# Mutating a minibinder against an AbiTii domain-containing protein

The target is an AbiTii domain-containing protein from an unclassified Pseudanabaena.

Target sequence: MLDAHSFDTVLLALESEPPAEALDEIGNGIRSGSLSDALLKLHDFAQANGQTALSQWAIAELNGYATDVTYPSYRTVSLQYFDSSGQAISSLSEPYGSWPLLNGVQILELHIKYGLTLKLPPEILDFLSQACDRKVFGGHVSPNQIEQLIAAIRTEAINQLKAL

Starting binder: SYSPEYLEALREALVYVLRAEARSAGGLSEEEIEAVAEELVKEKESLPTEEVARSVLIMVLGLAAKIKVVSDDGETATIRDANGVEYRLKRQ

Folding the sequences together gives this model.
């Protein structure tokens, strides 16, 4: 008789674990709120629950990656180059267009909220113009590329959460 | 061999990057920045132009990664770039 009651008691204790309710709130935040806030909560939850890889991933996405570390493949974006008429310079897009965007989500969200564009400075445009023997008037990472990166990070956060 | 115009543009691009890095990490004088830039031009002038251009662009994107949020109240924000220059942003 002891085994049946003891088993139910153990099951009830396991079912009362607080992490499942915290995960539901984090998931809701990822889907419908500030991704920065959700990543911070995910980091704190993962750290408190011994999920070291998830904790490290969440803080890296929140704060950004150093240029000398491995970063996820979804961090690769396109730099787009333009001539004086505003037309794309397609000959630059193949060799120079595929670059890591390593900014943390806090900065990426600012780009979206305030309409910022990551633009190449004049010294770099002058150098590229010499390297390509034609005038490169501008180069940037588009706002749409930044939005797509944010969406990829949300998707990965949901996948990481579901894998718990 | 590469043209003097190309090598000077490369040197100016490298000075731009080095100056920003020195400001964020501390410490190179302008003379030291110029000397390092000359050394890097010498190293890179032995490489294909495409490889040099990719390396310069990676360094520039690394500078962009060093941007910091100083404040954000939802209507305005202040950010600080790798050179320590602050920009006031207003919601569009």
């Amino acid at each position: 008789m002891l085994d049946a009651h003891s088993f139910d008691t153990v099951l009830l204790a396991l079912e009362s674990e607080p992490p499942a309710e915290a995960l539901d709130e984090i998931g809701n935040g990822i889907r419908s709120g500030s991704l920065s806030d959700a990543l911070l909560k995910l980091h704190d939850f993962a750290q408190a629950n011994g999920q070291t890889a998830l904790s490290q991933w969440a803080i890296a996405e929140l704060n950004g990656y150093a240029t000398d570390v491995t970063y996820p493949s979804y961090r690769t974006v396109s730099l787009q180059y333009f001539d004086s008429s505003g037309q794309a310079i397609s000959s630059l897009s193949e060799p120079y267009g595929s670059w890591p965007l390593l900014n943390g989500v806090q900065i990426l969200e600012l780009h979206i909220k305030y309409g910022l564009t990551l633009k190449l400075p004049p010294e770099i445009l002058d150098f590229l113009s010499q390297a390509c023997d034609r005038k490169v008037f501008g180069g940037h990472v588009s706002p749409n590329q930044i939005e797509q990166l944010i969406a990829a990070i949300r998707t990965e956060a949901i996948n990481q959460l579901k894998a718990l | 061999s590469y043209s003097p115009e190309y090598l000077e543009a490369l040197r100016e691009a490298l000075v731009y990057v080095l100056r920003a890095e020195a400001r964020s990490a501390g410490g190179l004088s302008e003379e030291e920045i110029e000397a390092v830039a000359e050394e890097l031009v010498k190293e890179k002038e032995s490489l294909p132009t495409e490889e040099v251009a990719r390396s310069v662009l990676i360094m520039v994107l690394g500078l962009a990664a060093k941007i910091k949020v100083v404040s954000d109240d939802g209507e305005t924000a202040t950010i600080r770039d790798a050179n320590g220059v602050e920009y006031r942003l207003k919601r569009q």

Every structure and outcome here is a computed prediction, not a laboratory measurement.

## Trial 1: R54V/L57F/A77F

Q: Would R54V/L57F/A77F be a predicted gain or loss for binding?

A: A large loss. In the parent, the best design so far, R54 and L57 of binder helix 3 lie against target Y96 and W99, with L57 also reaching target L120 and L128. Binder A77, in strand 2, meets target Y114. The phenylalanines may crowd these sites, but the variant has no reliable placement to confirm this.

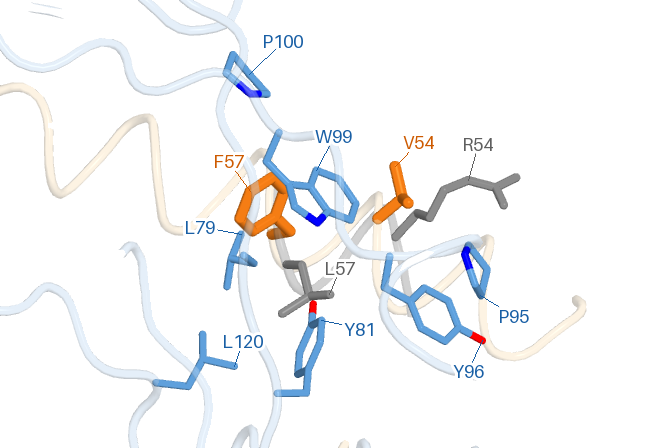
L57F and R54V, laid onto the parent's pose near target Y96 and W99, with old side chains gray, new ones orange and target residues blue. The close-ups each come from a single predicted structure, whose polar contacts are dashed; the discussion ignores those that don't recur across predictions.

## Trial 2: E5A/I58D/A64F

Q: What verdict would you give E5A/I58D/A64F?

A: Favourable; predicted binding goes up, and this becomes the parent. Binder F64, in helix 3, keeps alanine's backbone hydrogen bond to target N103 and adds packing against target W99 and L118. Nearby D58 lacks isoleucine's steady contact with target W99, while position 5, in helix 1, still only grazes target Q130. The ring's added nonpolar contact is a plausible cause, though no mutation is tested alone.

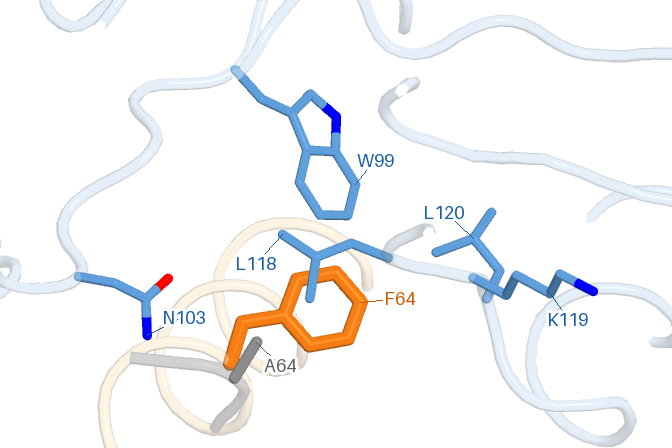
A64F beside target W99, N103 and L118.

## Trial 3: V56W/E75V/L89V

Q: Could V56W/E75V/L89V cost the binder some of its grip?

A: Yes, the predicted grip loosens sharply. In the parent, V56 of helix 3 rests on target F127, L89 of strand 3 meets target Y114 and L116, and loop residue E75 skims target Y114. Tryptophan may be too big at 56, or valine too short at 89, but no dependable bound structure emerges.

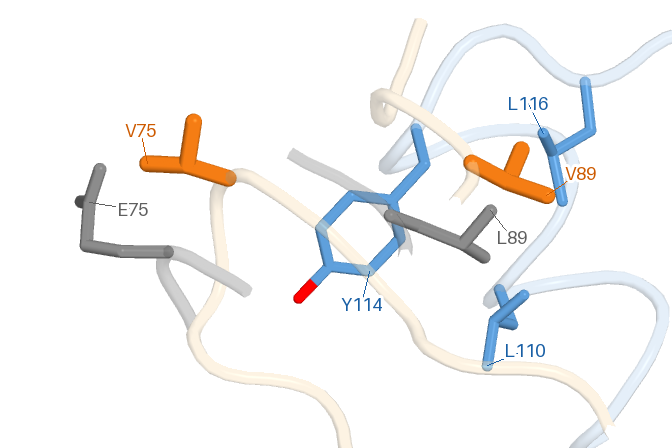
L89V and E75V, laid onto the parent's pose near target Y114 and L116.

## Trial 4: A13K/Y16D/R91M

Q: Is A13K/Y16D/R91M predicted to improve on the parent?

A: No, it is a long step backward. On the parent's helix 1, A13 touches target F127 and Y16 covers target P121 and E123. Its loop residue R91 lies against target K113 and Y114. Methionine would remove a like-charge pairing with K113, but the other mutations put charges at packing sites. The variant cannot be placed with confidence, so the cause stays open.

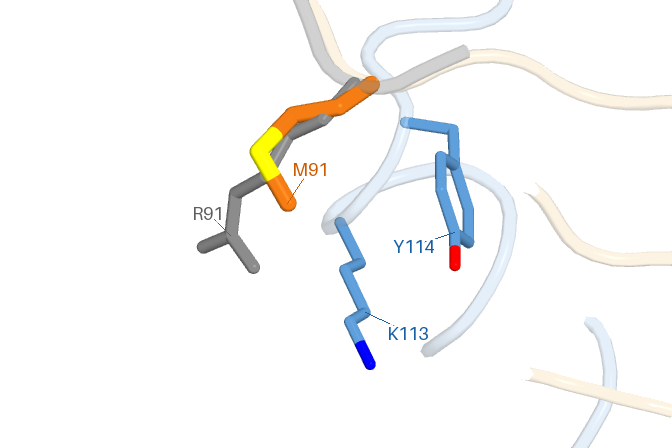
R91M near target K113 and Y114.

## Trial 5: A53G/K68L/R91K

Q: Is the predicted effect of A53G/K68L/R91K on affinity positive, negative or null?

A: Strongly negative. Glycine removes the methyl group that binder A53 sets against target Y96 and F127, and may destabilize helix 3. The parent's K68, in strand 1, only brushes target I107, and R91K keeps a positive charge. With no convincing docked structure, blaming glycine remains a guess.

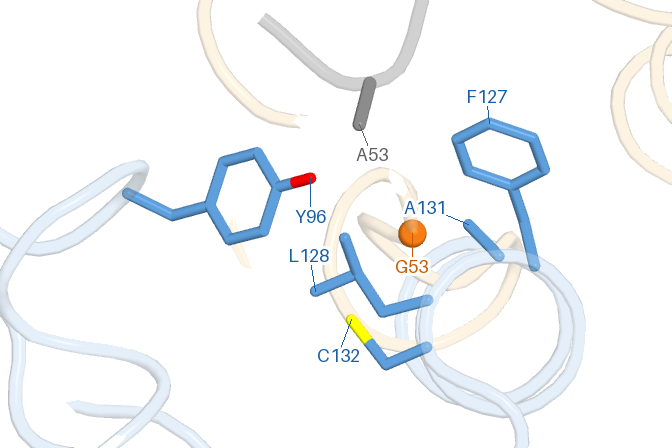
A53G, laid onto the parent's pose near target Y96 and F127.

## Trial 6: V52Y

Q: Would V52Y be a gain or a loss for modelled binding?

A: A large loss. Binder V52, in helix 3, sits against target F127, whereas tyrosine finds no lasting contact. Binder R54 gains a hydrogen bond to the backbone of target S98, but binder E50 and V69 lose target Y96 and I107, respectively. The ring probably fits poorly and shifts the interface.

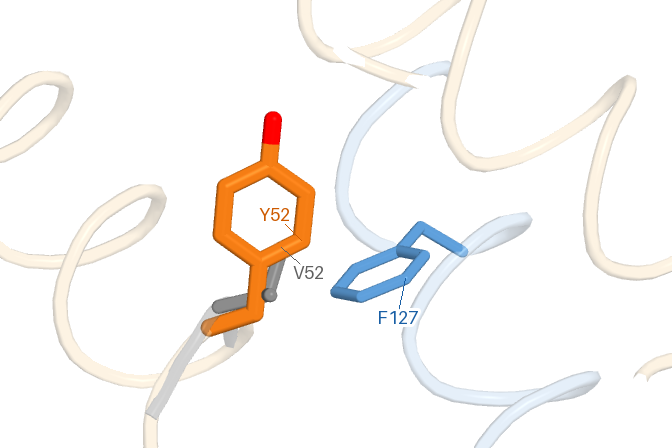
V52Y near target F127.

## Trial 7: T49I/L57R/L61W

Q: How would you judge T49I/L57R/L61W, all in binder helix 3?

A: Very unfavourable; predicted binding drops steeply. Position 49 keeps target A131. Binder W61 extends leucine's contacts with target W99 and P100 to L101, L102 and L118, and hydrogen-bonds to the P100 backbone. Binder R57, however, keeps target W99 while losing Y96, L120 and L128. A charge in this hydrophobic patch may outweigh whatever tryptophan adds.

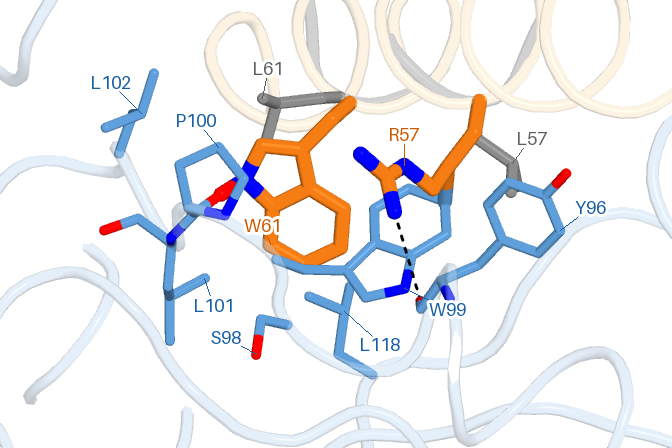
L57R and L61W among target Y96, W99, P100 and L118.

## Trial 8: L61M

Q: Could L61M weaken the binder's hold?

A: No, the predicted hold tightens, and L61M is carried forward. In helix 3, methionine keeps leucine's contact with target W99 and gives up target P100, while binder F64 gains target K119. The flexible, unbranched side chain may let its neighbours settle better, though the contacts alone do not clearly explain the gain.

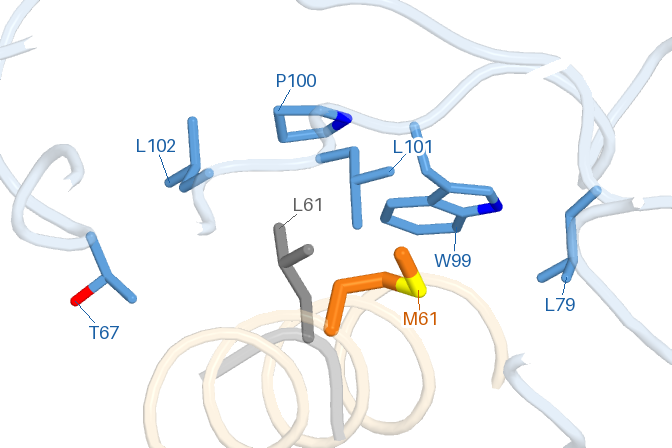
L61M near target W99 and P100.

## Trial 9: Y16D

Q: Should Y16D be expected to outdo the parent?

A: No, it is predicted to fall far behind. Binder Y16 lays its ring against target P121 and E123. Aspartate loses the proline and brings a negative charge close to the glutamate. Lost packing and repulsion probably both matter, and this mutation could by itself account for trial 4.

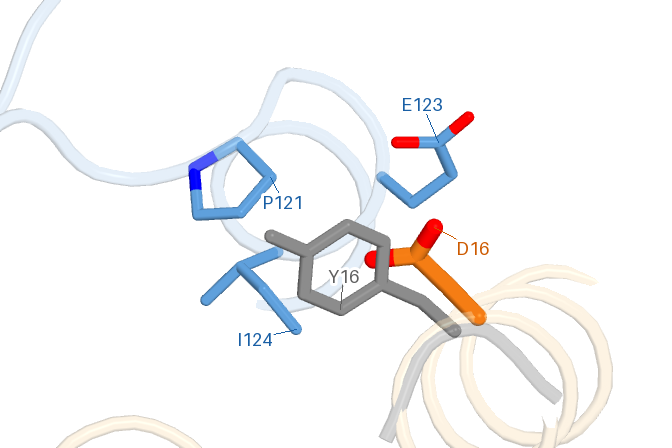
Y16D near target P121 and E123.

## Trial 10: Y16W/R23Y/E34R

Q: Is the computed effect of Y16W/R23Y/E34R on affinity positive, negative or null?

A: About null, so the parent stays. Binder W16 keeps target P121 and E123 and adds I124, suggesting that either aromatic ring suits this site. Binder positions 23, in helix 1, and 34, in helix 2, make no consistent target contact before or after.

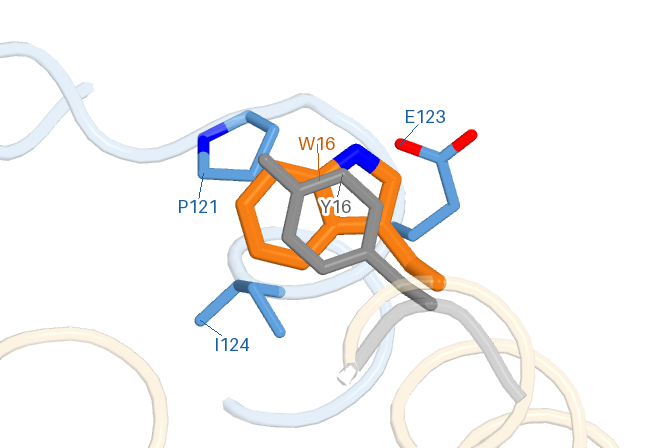
Y16W beside target P121, E123 and I124.

## Trial 11: V52T/A53I/V69L

Q: Would V52T/A53I/V69L bring a predicted gain or loss in binding?

A: A gain, making this the parent. In helix 3, I53 keeps alanine's contacts with target Y96 and F127 and also reaches A131. Binder T52, similar in shape to valine, stays on target F127. In strand 1, L69 keeps target L110 but loses I107. Isoleucine may fill spare hydrophobic space, although its share of the gain cannot be separated.

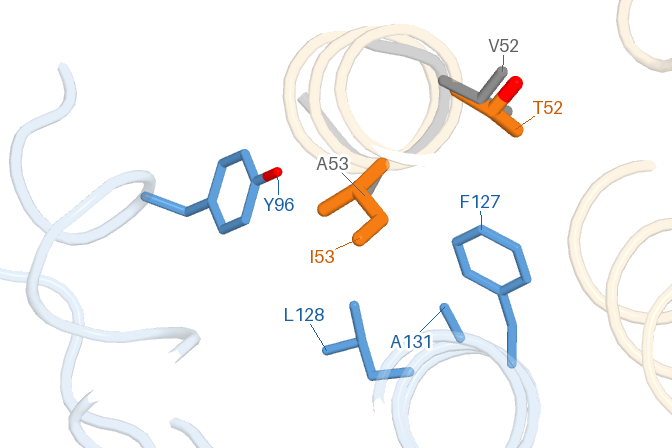
A53I and V52T near target Y96, F127 and A131.

## Trial 12: V60W/G74Y/I79W

Q: What is your verdict on V60W/G74Y/I79W?

A: Strongly unfavourable for predicted binding. The parent's V60, in helix 3, nestles against target I124. Its loop residue G74 only grazes target Y114, as I79 in strand 2 does target L110 and L116. Three bulky rings could crowd the interface or disturb the fold, but the modelled complex is too uncertain to tell.

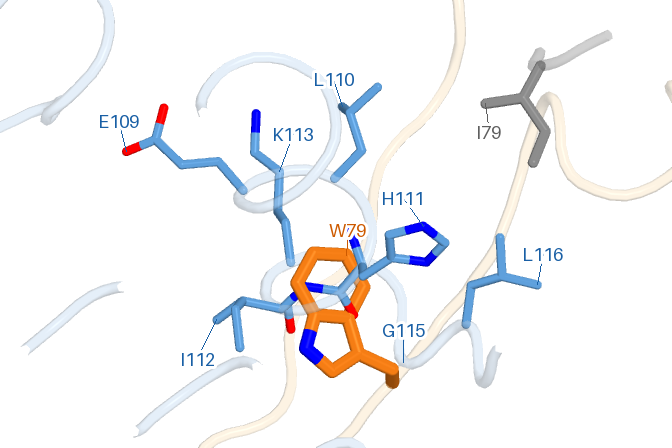
I79W, laid onto the parent's pose near target L110 and L116.

## Trial 13: D58P/F64L/L69V

Q: Could D58P/F64L/L69V loosen the binder's grip?

A: Yes, the modelled grip loosens greatly. Binder L64 retains the backbone hydrogen bond to target N103 but loses phenylalanine's packing on target L118 and K119. Binder P58 touches target W99, as D58 does in this parent, yet proline may distort helix 3. Binder V69 stays on target L110. The lost ring and the proline are both plausible causes.

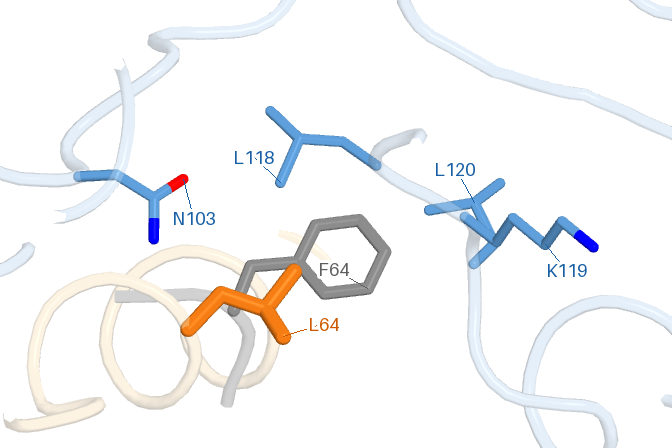
F64L near target N103, L118 and K119.

## Trial 14: Y16W/D58I/D72R

Q: Is Y16W/D58I/D72R a predicted improvement on the parent?

A: No, a major step backward. Binder D72, in strand 1, forms a salt bridge with target K113 and a hydrogen bond to target Y114. Arginine loses both and merely skims target Q106 and E109. Binder I58 loses target W99, and binder F64 loses its bond to target N103. Binder W16 again adds target I124. Since W16 is tolerated in trial 10 and I58 in the starting design, the charge reversal is the likeliest cause.

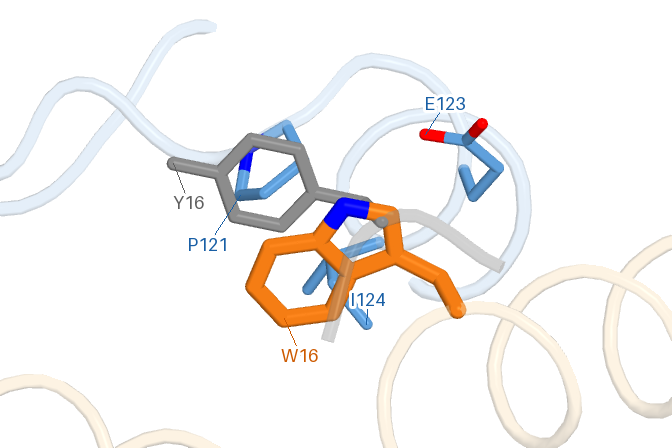
Y16W near target P121, E123 and I124.

## Trial 15: E34R

Q: Is E34R's expected effect on affinity positive, negative or null?

A: Essentially null, and the parent stays. Neither side chain at this helix 2 position steadily touches the target. A like-charge approach between binder E12 and target D126 disappears, without evident benefit.

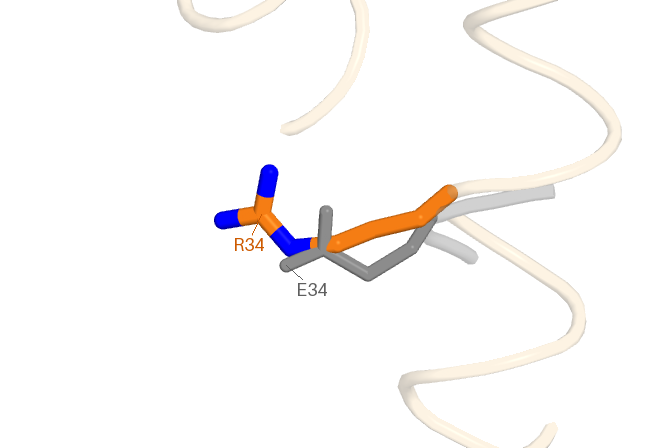
E34R, with no target residue close enough to be drawn.

## The best design

The best design comes from trial 11 and carries E5A/V52T/A53I/I58D/L61M/F64 in place of A64, together with V69L. Its interface is confidently modelled, and it is predicted to bind far better than the starting design.

Final binder: SYSPAYLEALREALVYVLRAEARSAGGLSEEEIEAVAEELVKEKESLPTEETIRSVLDMVMGLFAKIKLVSDDGETATIRDANGVEYRLKRQ

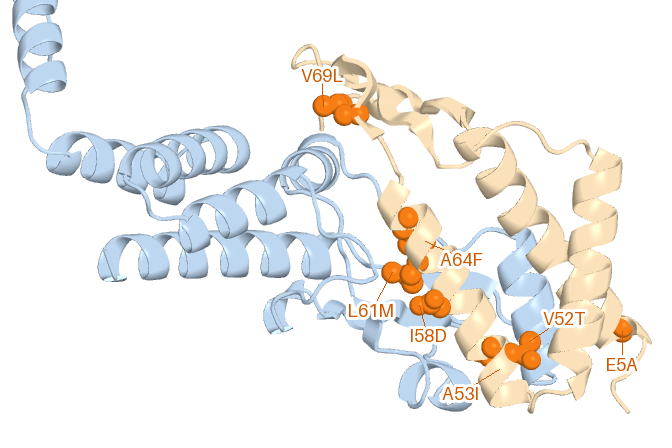
The final complex, with the target pale blue, the binder pale orange and side chains that differ from the start as orange spheres.

## What this target wants from a binder

The predictions favour well-fitted, mostly nonpolar side chains along binder helix 3. Target Y96, W99 and F127 are met by compact valine or threonine at 52, isoleucine at 53, valine at 56, leucine at 57 and methionine at 61. Binder V60 covers target I124, and F64 reaches target L118 and K119. On helix 1, binder Y6, A9, L10 and A13 surround target F127, while position 16 suits an aromatic ring against target P121 and E123. On the binder's sheet, the favoured arrangement is acidic D72 facing target K113 and Y114, with A77 and L89 also against Y114.

The clearest substitutions to avoid are aspartate at 16 and tyrosine at 52, each predicted to be very costly alone. Evidence from combined mutations also argues, less firmly, against arginine at 57 or 72, glycine at 53, proline at 58, a smaller residue at 64, and large rings at 56, 57, 60 or 77.